User: What is the target?

Reply: It is NusB, a bacterial transcription antitermination protein, here from Mycoplasmatota. The site is a mostly helical surface where nonpolar side chains lie among charged ones, several of them lysines.

User: Here is the target sequence: MTQTTNKKYPFSKRRIHRMELVSLIYTYELFDSKINTNEIFASYNLSSEQITILEAIEKKYEILQKLIINFIGQNWTWTRILPLIRSILLLGTWELLITDNKIVIDEMVSMTKDYTLENDNEYKFVNAVLDKINQFYEDENLKAYKKTIKNPKTLKEV

And the starting minibinder, of 91 residues: MEELIKLLKGMIKDPENSEKVKEVAKELIKALKALKENKSEENIEKVKKILHELAEEMLKGLITSENEEEIQKTMAILEKIQDSVEEVINQ

Predicted complex (target, then binder):
């Protein structure tokens, strides 16, 4: 199982969980297929937090993708973004709603550096896009939404 | 151009759109009319800036919505507006 990856580099449990999520999303991005959480949950033993995140990303995929595209600039297209980078951006874009922004951005940038080679600027791209998305989330209506998704009980009453 | 303006006017009349979305849609109509009268770099840039603002405001409603039908409708409208503006700018 891909959920235990501490052979070469000791990573925190939370970092390992993020790496597992990125790897799962990456499989679908690599083949341009739609994320299928029913398929994933049948094959993998994930934490409740990981399950909630994947379900959210599956449900809101088109919105998350459009938001990322809105901030990548006119010289980029979705298909020109490497599948691994798309996966990091998708996870980061969702996590910015539920986790401290500095933690999310630092983790996604660090993960990008671990996956890329010297002289690559992918981590700068990830940092720039997630920073813009974080600023977009500072809207007062989205701050209220953040509170509701961190407390799932209130979502079913809307 | 006229189909685009008709689409934006429909958004202004739709009670499901936020007041901010309606406000920015009105600003886009004004900028598009100015562009039609004088196709300059300044007017092109103004249309692009307002379109970006409209997209941001629509995405705020989309990210918070749980209504799949409304999400699909709104995404289709946003894509059509973006495509139509690109055509107008590049004519």
């Amino acid at each position: 199982m891909t959920q235990t990856t501490n052979k070469k580099y000791p990573f925190s449990k939370r970092r390992i969980h993020r790496m597992e999520l990125v790897s799962l999303i990456y499989t679908y991005e690599l083949f341009d297929s739609k994320i299928n959480t029913n398929e994933i949950f049948a094959s993998y033993n994930l934490s409740s937090e990981q399950i909630t995140i994947l379900e959210a990303i599956e449900k809101k995929y088109e919105i998350l993708q459009k938001l990322i595209i809105n901030f990548i600039g006119q010289n980029w297209t979705w298909t020109r973004i490497l599948p691994l980078i798309r996966s990091i951006l998708l996870l980061g874009t969702w996590e910015l709603l539920i986790t401290d922004n500095k933690i999310v951005i630092d983790e996604m940038v660090s993960m990008t550096k671990d996956y890329t080679l010297e002289n690559d600027n992918e981590y700068k791209f990830v940092n720039a896009v997630l920073d813009k998305i974080n600023q977009f989330y500072e809207d007062e209506n989205l701050k209220a939404y953040k509170k509701t998704i961190k407390n799932p009980k209130t979502l079913k009453e809307v | 151009m006229e189909e685009l303006i008709k689409l934006l006017k429909g958004m202004i009349k739709d009670p499901e759109n936020s007041e901010k979305v309606k406000e920015v849609a009105k600003e886009l109509i004004k900028a598009l009319k100015a562009l039609k009268e004088n196709k300059s770099e300044e007017n092109i840039e103004k249309v692009k800036k307002i379109l970006h603002e409209l997209a941001e405001e629509m995405l705020k409603g989309l990210i918070t919505s749980e209504n799949e039908e409304e999400i699909q409708k709104t995404m289709a409208i946003l894509e059509k507006i973006q495509d139509s503006v690109e055509e107008v700018i590049n004519q």

How do they meet?

Reply: The binder uses helices 3 and 4 and the loop between them. They cover target I63, L67, F71, F136, L142 and Y145, along with the charged K59, K60, E62, K66 and D139. All structures and binding outcomes here are computed, not measured. Each round is compared with the parent, the best design so far.

User: What does K6R/M75L do to the binder?

Reply: It is predicted to be harmless, with no real gain, so the parent stays. Position 6, in helix 1, makes no steady target contact as either residue. In helix 4, leucine packs against target E62 and K66 as methionine does, a plausible exchange between nonpolar residues of similar size. A few contacts elsewhere lapse, including binder Q82's hydrogen bond to K66.

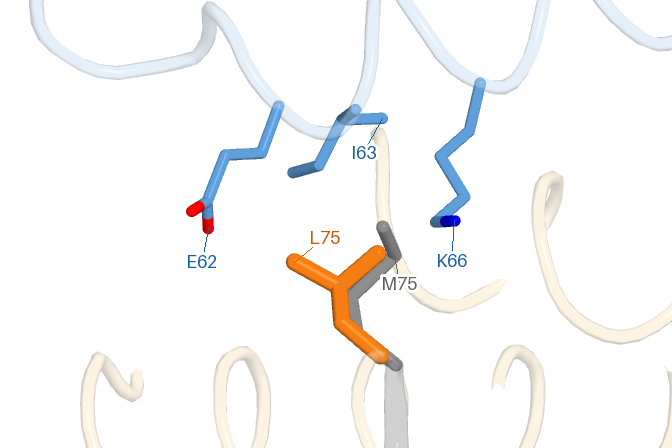
M75L beside target E62, I63 and K66, with the old side chain gray, the new one orange and target residues blue. These views use one predicted model apiece and draw its polar contacts as dashes; the description keeps to bonds found in a majority of the models.

User: And L59Y/E66Q?

Reply: Predicted affinity decreases, and the pair is dropped. Binder L59, in helix 3, lies against target K66, L67, N70 and F136, whereas tyrosine keeps only K66 and L67. In the loop, binder E66 forms salt bridges with target K59 and K60; neutral glutamine loses them and just grazes Y145. Either loss could be responsible.

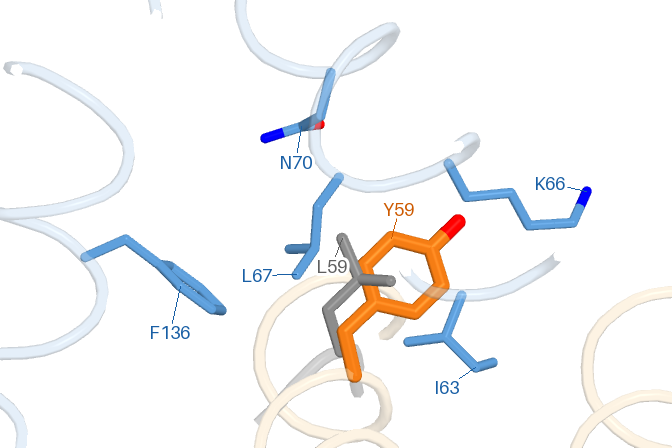
L59Y with target I63, K66, L67, N70 and F136.

User: What about L62A?

Reply: This is predicted to weaken binding, so leucine stays. Both residues touch target I63 from helix 3, but alanine offers much less nonpolar surface. Binder L59 also loses contact with target N70 and F136, suggesting that L62 helps seat its neighbors.

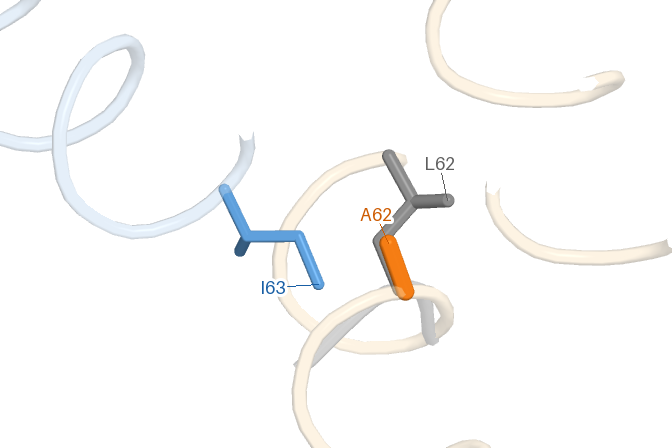
L62A beside target I63.

User: How does L59M/E66R fare?

Reply: Predicted affinity falls sharply, and the parent is kept. No reliable bound arrangement emerges, so there are no new contacts to read. Arginine would put a positive charge where glutamate pairs with target K59 and K60. Repulsion is a reasonable guess, though methionine's share is unknown.

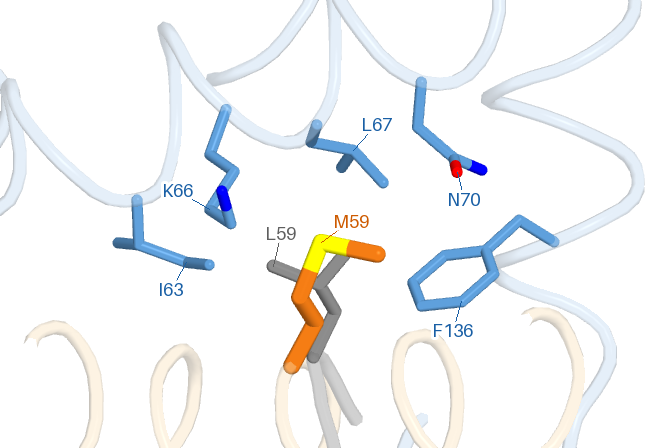
L59M with target I63, K66, L67, N70 and F136.

User: What happens with L59F/T64S?

Reply: The pair is predicted to be very harmful and is discarded. Phenylalanine touches the same target residues as L59, and serine in the loop still meets target Y145. Binder L78 and Q82 lose hold of target K66, but that also happens in the first round without a penalty. The contacts don't explain a drop this large.

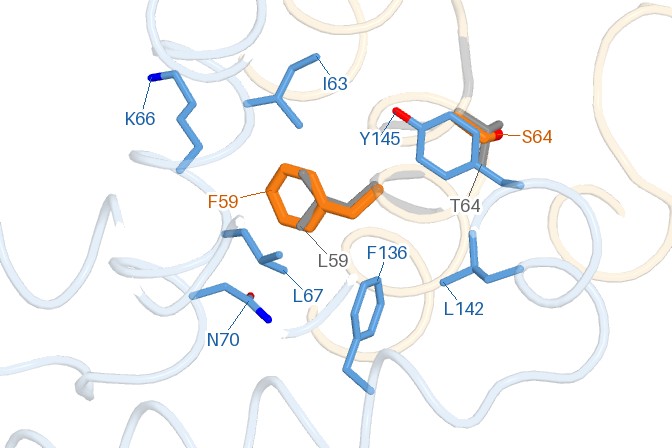
L59F/T64S with target I63, K66, L67, N70, F136, L142 and Y145.

User: And L62Y?

Reply: It is predicted to weaken binding greatly, so L62 remains. Where leucine packs against target I63, tyrosine only brushes I63 and K60. With alanine also falling short, the position seems to need a nonpolar side chain of the right size and shape.

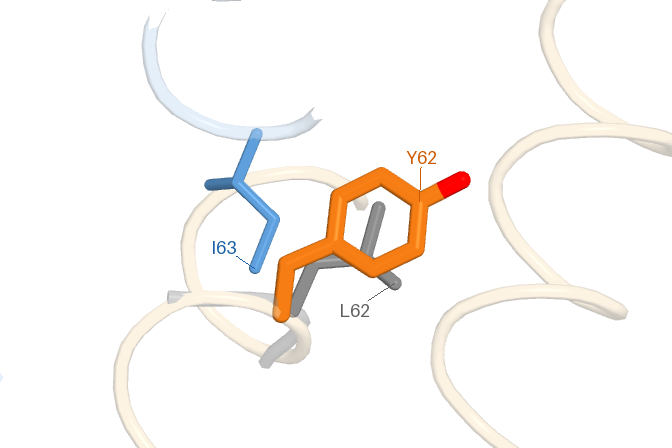
L62Y beside target I63.

User: What does L62K/Q82K do?

Reply: Predicted affinity drops steeply, and neither mutation is kept. The binder adopts a different pose, with no steady target contact at position 62. In helix 4, residue 82 gives up its hydrogen bond to target K66, instead bonding to the backbone of target L30 and resting against L30 and F31. Added positive charge may suit the original lysine-rich site poorly.

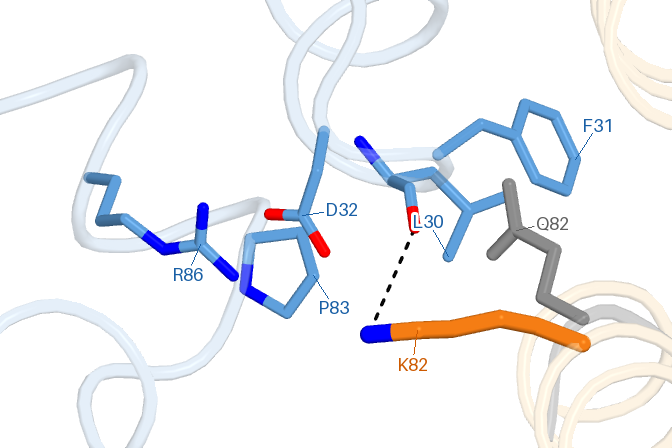
Q82K, with the old binder laid onto the new pose, near target L30, F31, D32, P83 and R86.

User: What about L59A/L62M?

Reply: The prediction is that it badly weakens binding, leaving the parent in place. The complex has no dependable pose. Alanine would remove much of the side chain lying against target L67 and F136, while methionine changes the shape offered to target I63. Their effects can't be separated.

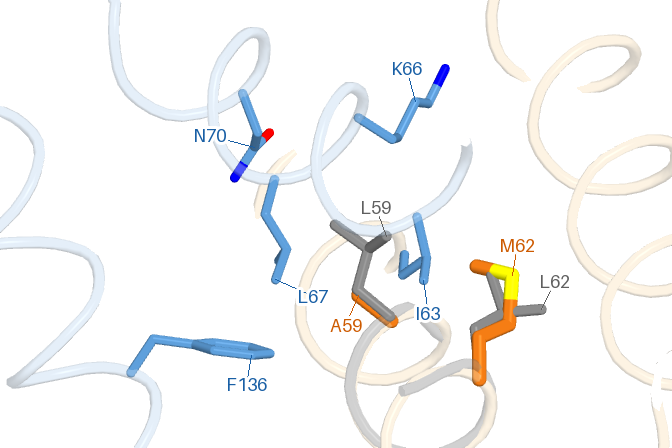
L59A/L62M with target I63, K66, L67, N70 and F136.

User: And M75R?

Reply: This is predicted to be very harmful, and methionine stays. M75 rests against target E62 and K66, but with arginine no convincing pose is found. Although arginine might seem a partner for E62, it would also bring positive charge close to K66. Since leucine is tolerated, nonpolar packing is probably what this position supplies.

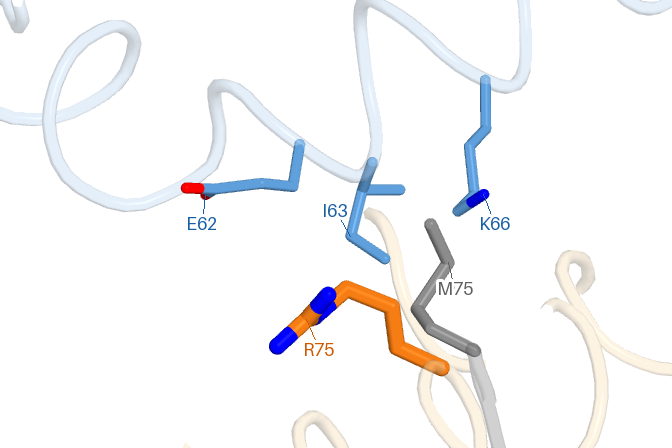
M75R with target E62, I63 and K66.

User: How does Q82T fare?

Reply: Predicted affinity decreases, so Q82 is retained. Glutamine hydrogen-bonds to target K66, while the shorter threonine makes no steady target contact. Binder L59 also slips from target N70. The missing bond can't be the whole explanation, since the first round loses it at no apparent cost.

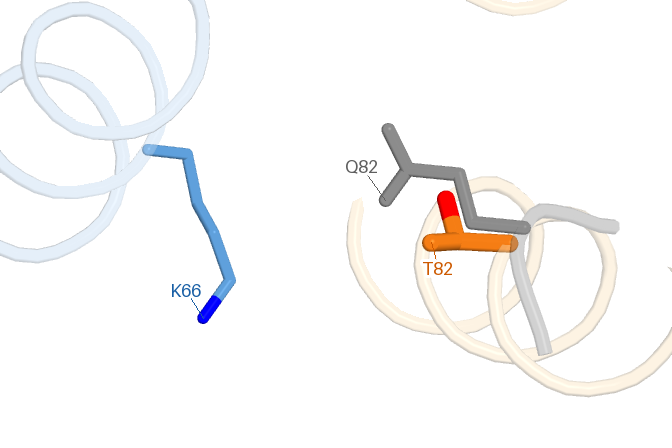
Q82T beside target K66.

User: What happens with M75A/L78F?

Reply: It is predicted to weaken binding severely and isn't carried forward. In the parent, these helix 4 residues both pack against target K66, and M75 also meets E62. Neither replacement holds a steady contact, and binder Q82's hydrogen bond goes too. Helix 4 appears to lose its grip, though neither mutation can be blamed individually.

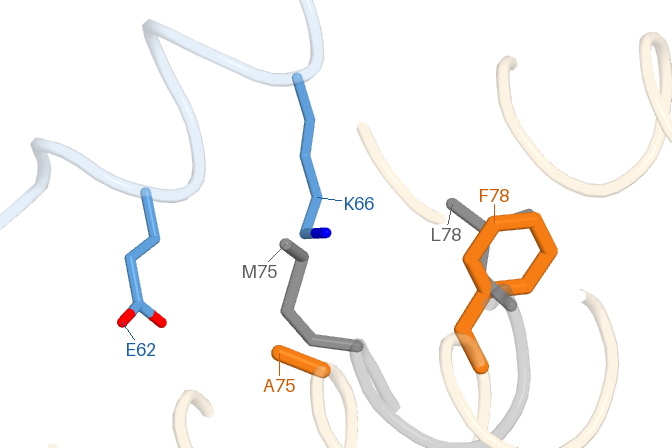
M75A/L78F with target E62 and K66.

User: What about I63L/T64P?

Reply: The pair is predicted to strengthen binding and becomes the parent. At the end of helix 3, binder residue 63 keeps its backbone hydrogen bond to target K60 and its packing against target I63. It loses a backbone bond to Y145, but leucine now packs against target L97, Y137, L142 and Y145. Proline adds L142 to threonine's contact with Y145 and may stiffen the loop. Fuller coverage of this hydrophobic patch probably explains the gain, with the credit belonging to the pair.

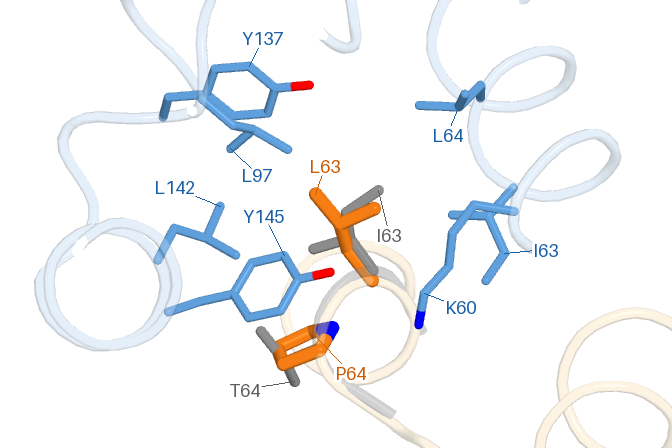
I63L/T64P with target K60, I63, L64, L97, Y137, L142 and Y145.

User: And H52A?

Reply: Predicted affinity increases, and this design takes over as parent. Histidine, in helix 3, leans on target N70 and F71. Alanine gives up that packing, but there is now a backbone hydrogen bond with N70, and binder K48 reaches target Q74. A smaller side chain may let this stretch of helix settle more comfortably.

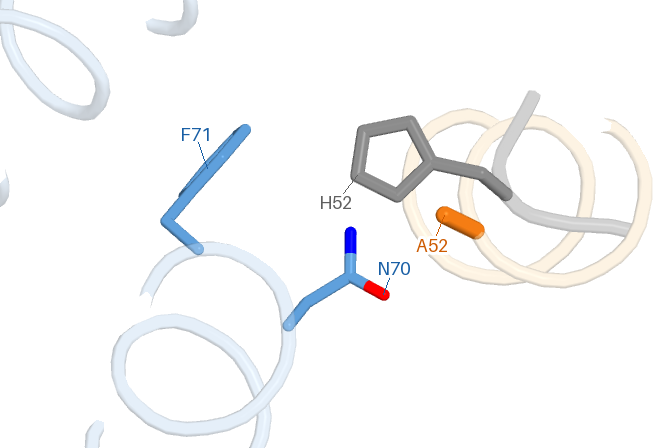
H52A with target N70 and F71.

User: What does M75L do by itself on this parent?

Reply: Predicted affinity is essentially unchanged, so M75 stays. Leucine keeps the contacts with target E62 and K66 but misses target I63, which methionine now reaches. Binder Q82's hydrogen bond to K66 lapses as well. As in the first round, leucine seems an adequate substitute.

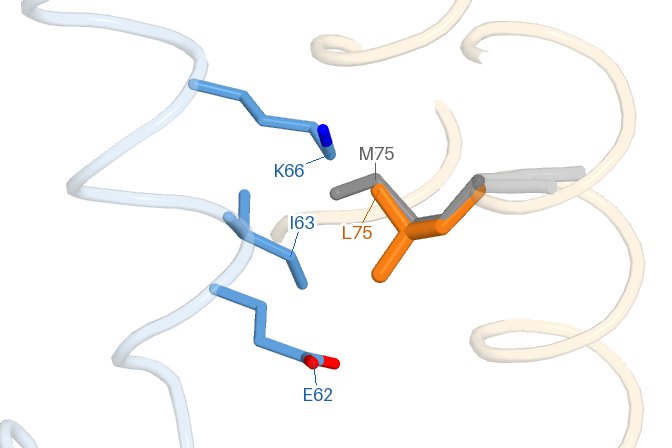
M75L with target E62, I63 and K66.

User: How about L78Y/E79D?

Reply: This is predicted to be helpful, and both mutations enter the parent. Binder L78 has no steady target contact by this stage, whereas tyrosine packs against target K66. Next door, glutamate only rests against K66, while the shorter aspartate forms a salt bridge with it. A ring along the lysine's nonpolar stem and an acid at its charged tip would suit it well, though neither mutation is tested alone. Binder L59 regains target F136, while binder I71 leaves target I63 and Q82 loses its hydrogen bond.

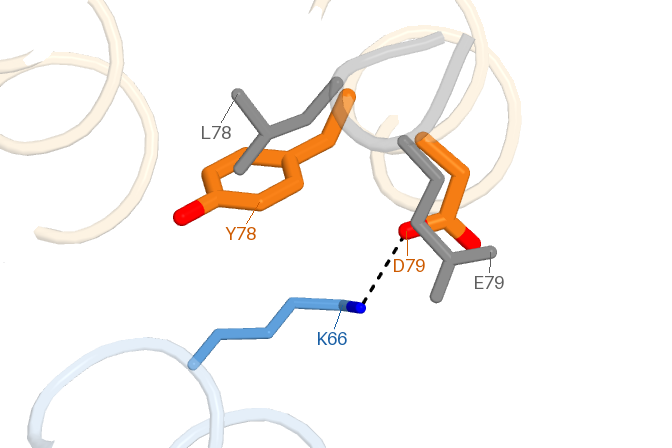
L78Y/E79D beside target K66.

User: And S18T/E56K?

Reply: The pair is predicted to be harmless but no improvement, so the parent stands. Position 18 lies in a loop without steady target contact before or after. In helix 3, lysine packs against target F71 and F136 just as glutamate does, although binder L59 loses F136. The carbon stem at position 56 probably matters more than its charge.

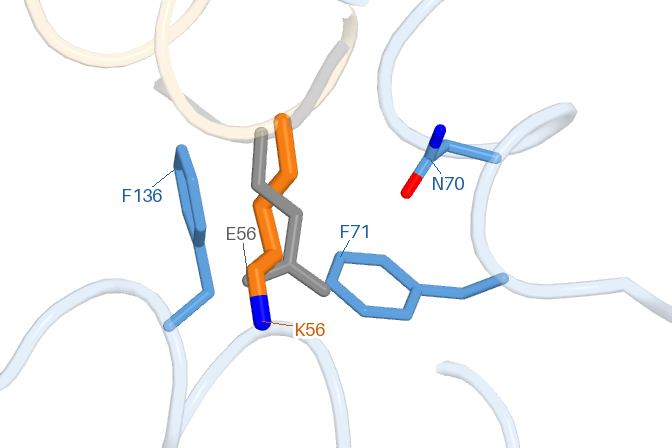
E56K with target N70, F71 and F136.

User: Which design comes out best overall?

Reply: The one carrying H52A/I63L/T64P/L78Y/E79D. Its predicted binding is far stronger than the starting design's, and its interface is modelled with confidence.

Its sequence is: MEELIKLLKGMIKDPENSEKVKEVAKELIKALKALKENKSEENIEKVKKILAELAEEMLKGLLPSENEEEIQKTMAIYDKIQDSVEEVINQ

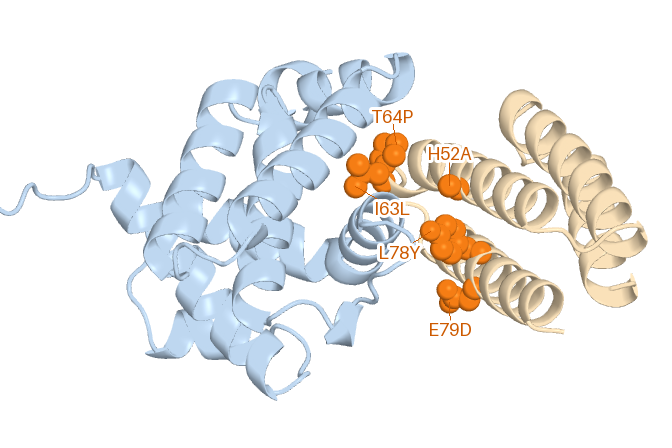
The final complex, with the target pale blue, the binder pale orange and side chains that differ from the start as orange spheres.

User: So what does this target want from a binder?

Reply: The predictions favor a close nonpolar fit around the end of helix 3. Binder L59 lies against target K66, L67 and F136, L62 meets target I63, and L63 with P64 covers the patch around target L142 and Y145. Earlier in that helix, they favor a small residue at 52, while 56 accepts a long side chain of either charge.

On helix 4, they favor methionine or leucine at 75, with Y78 and D79 together engaging target K66. The favored design also pairs charges, with binder E66 against target K59 and K60, and binder K60 against target D139.

The clearest things the predictions disfavor are alanine or tyrosine at 62, arginine at 75 and threonine at 82. Replacing binder L59 or E66, or adding lysines at 62 and 82, also looks risky, though that evidence comes only from paired mutations.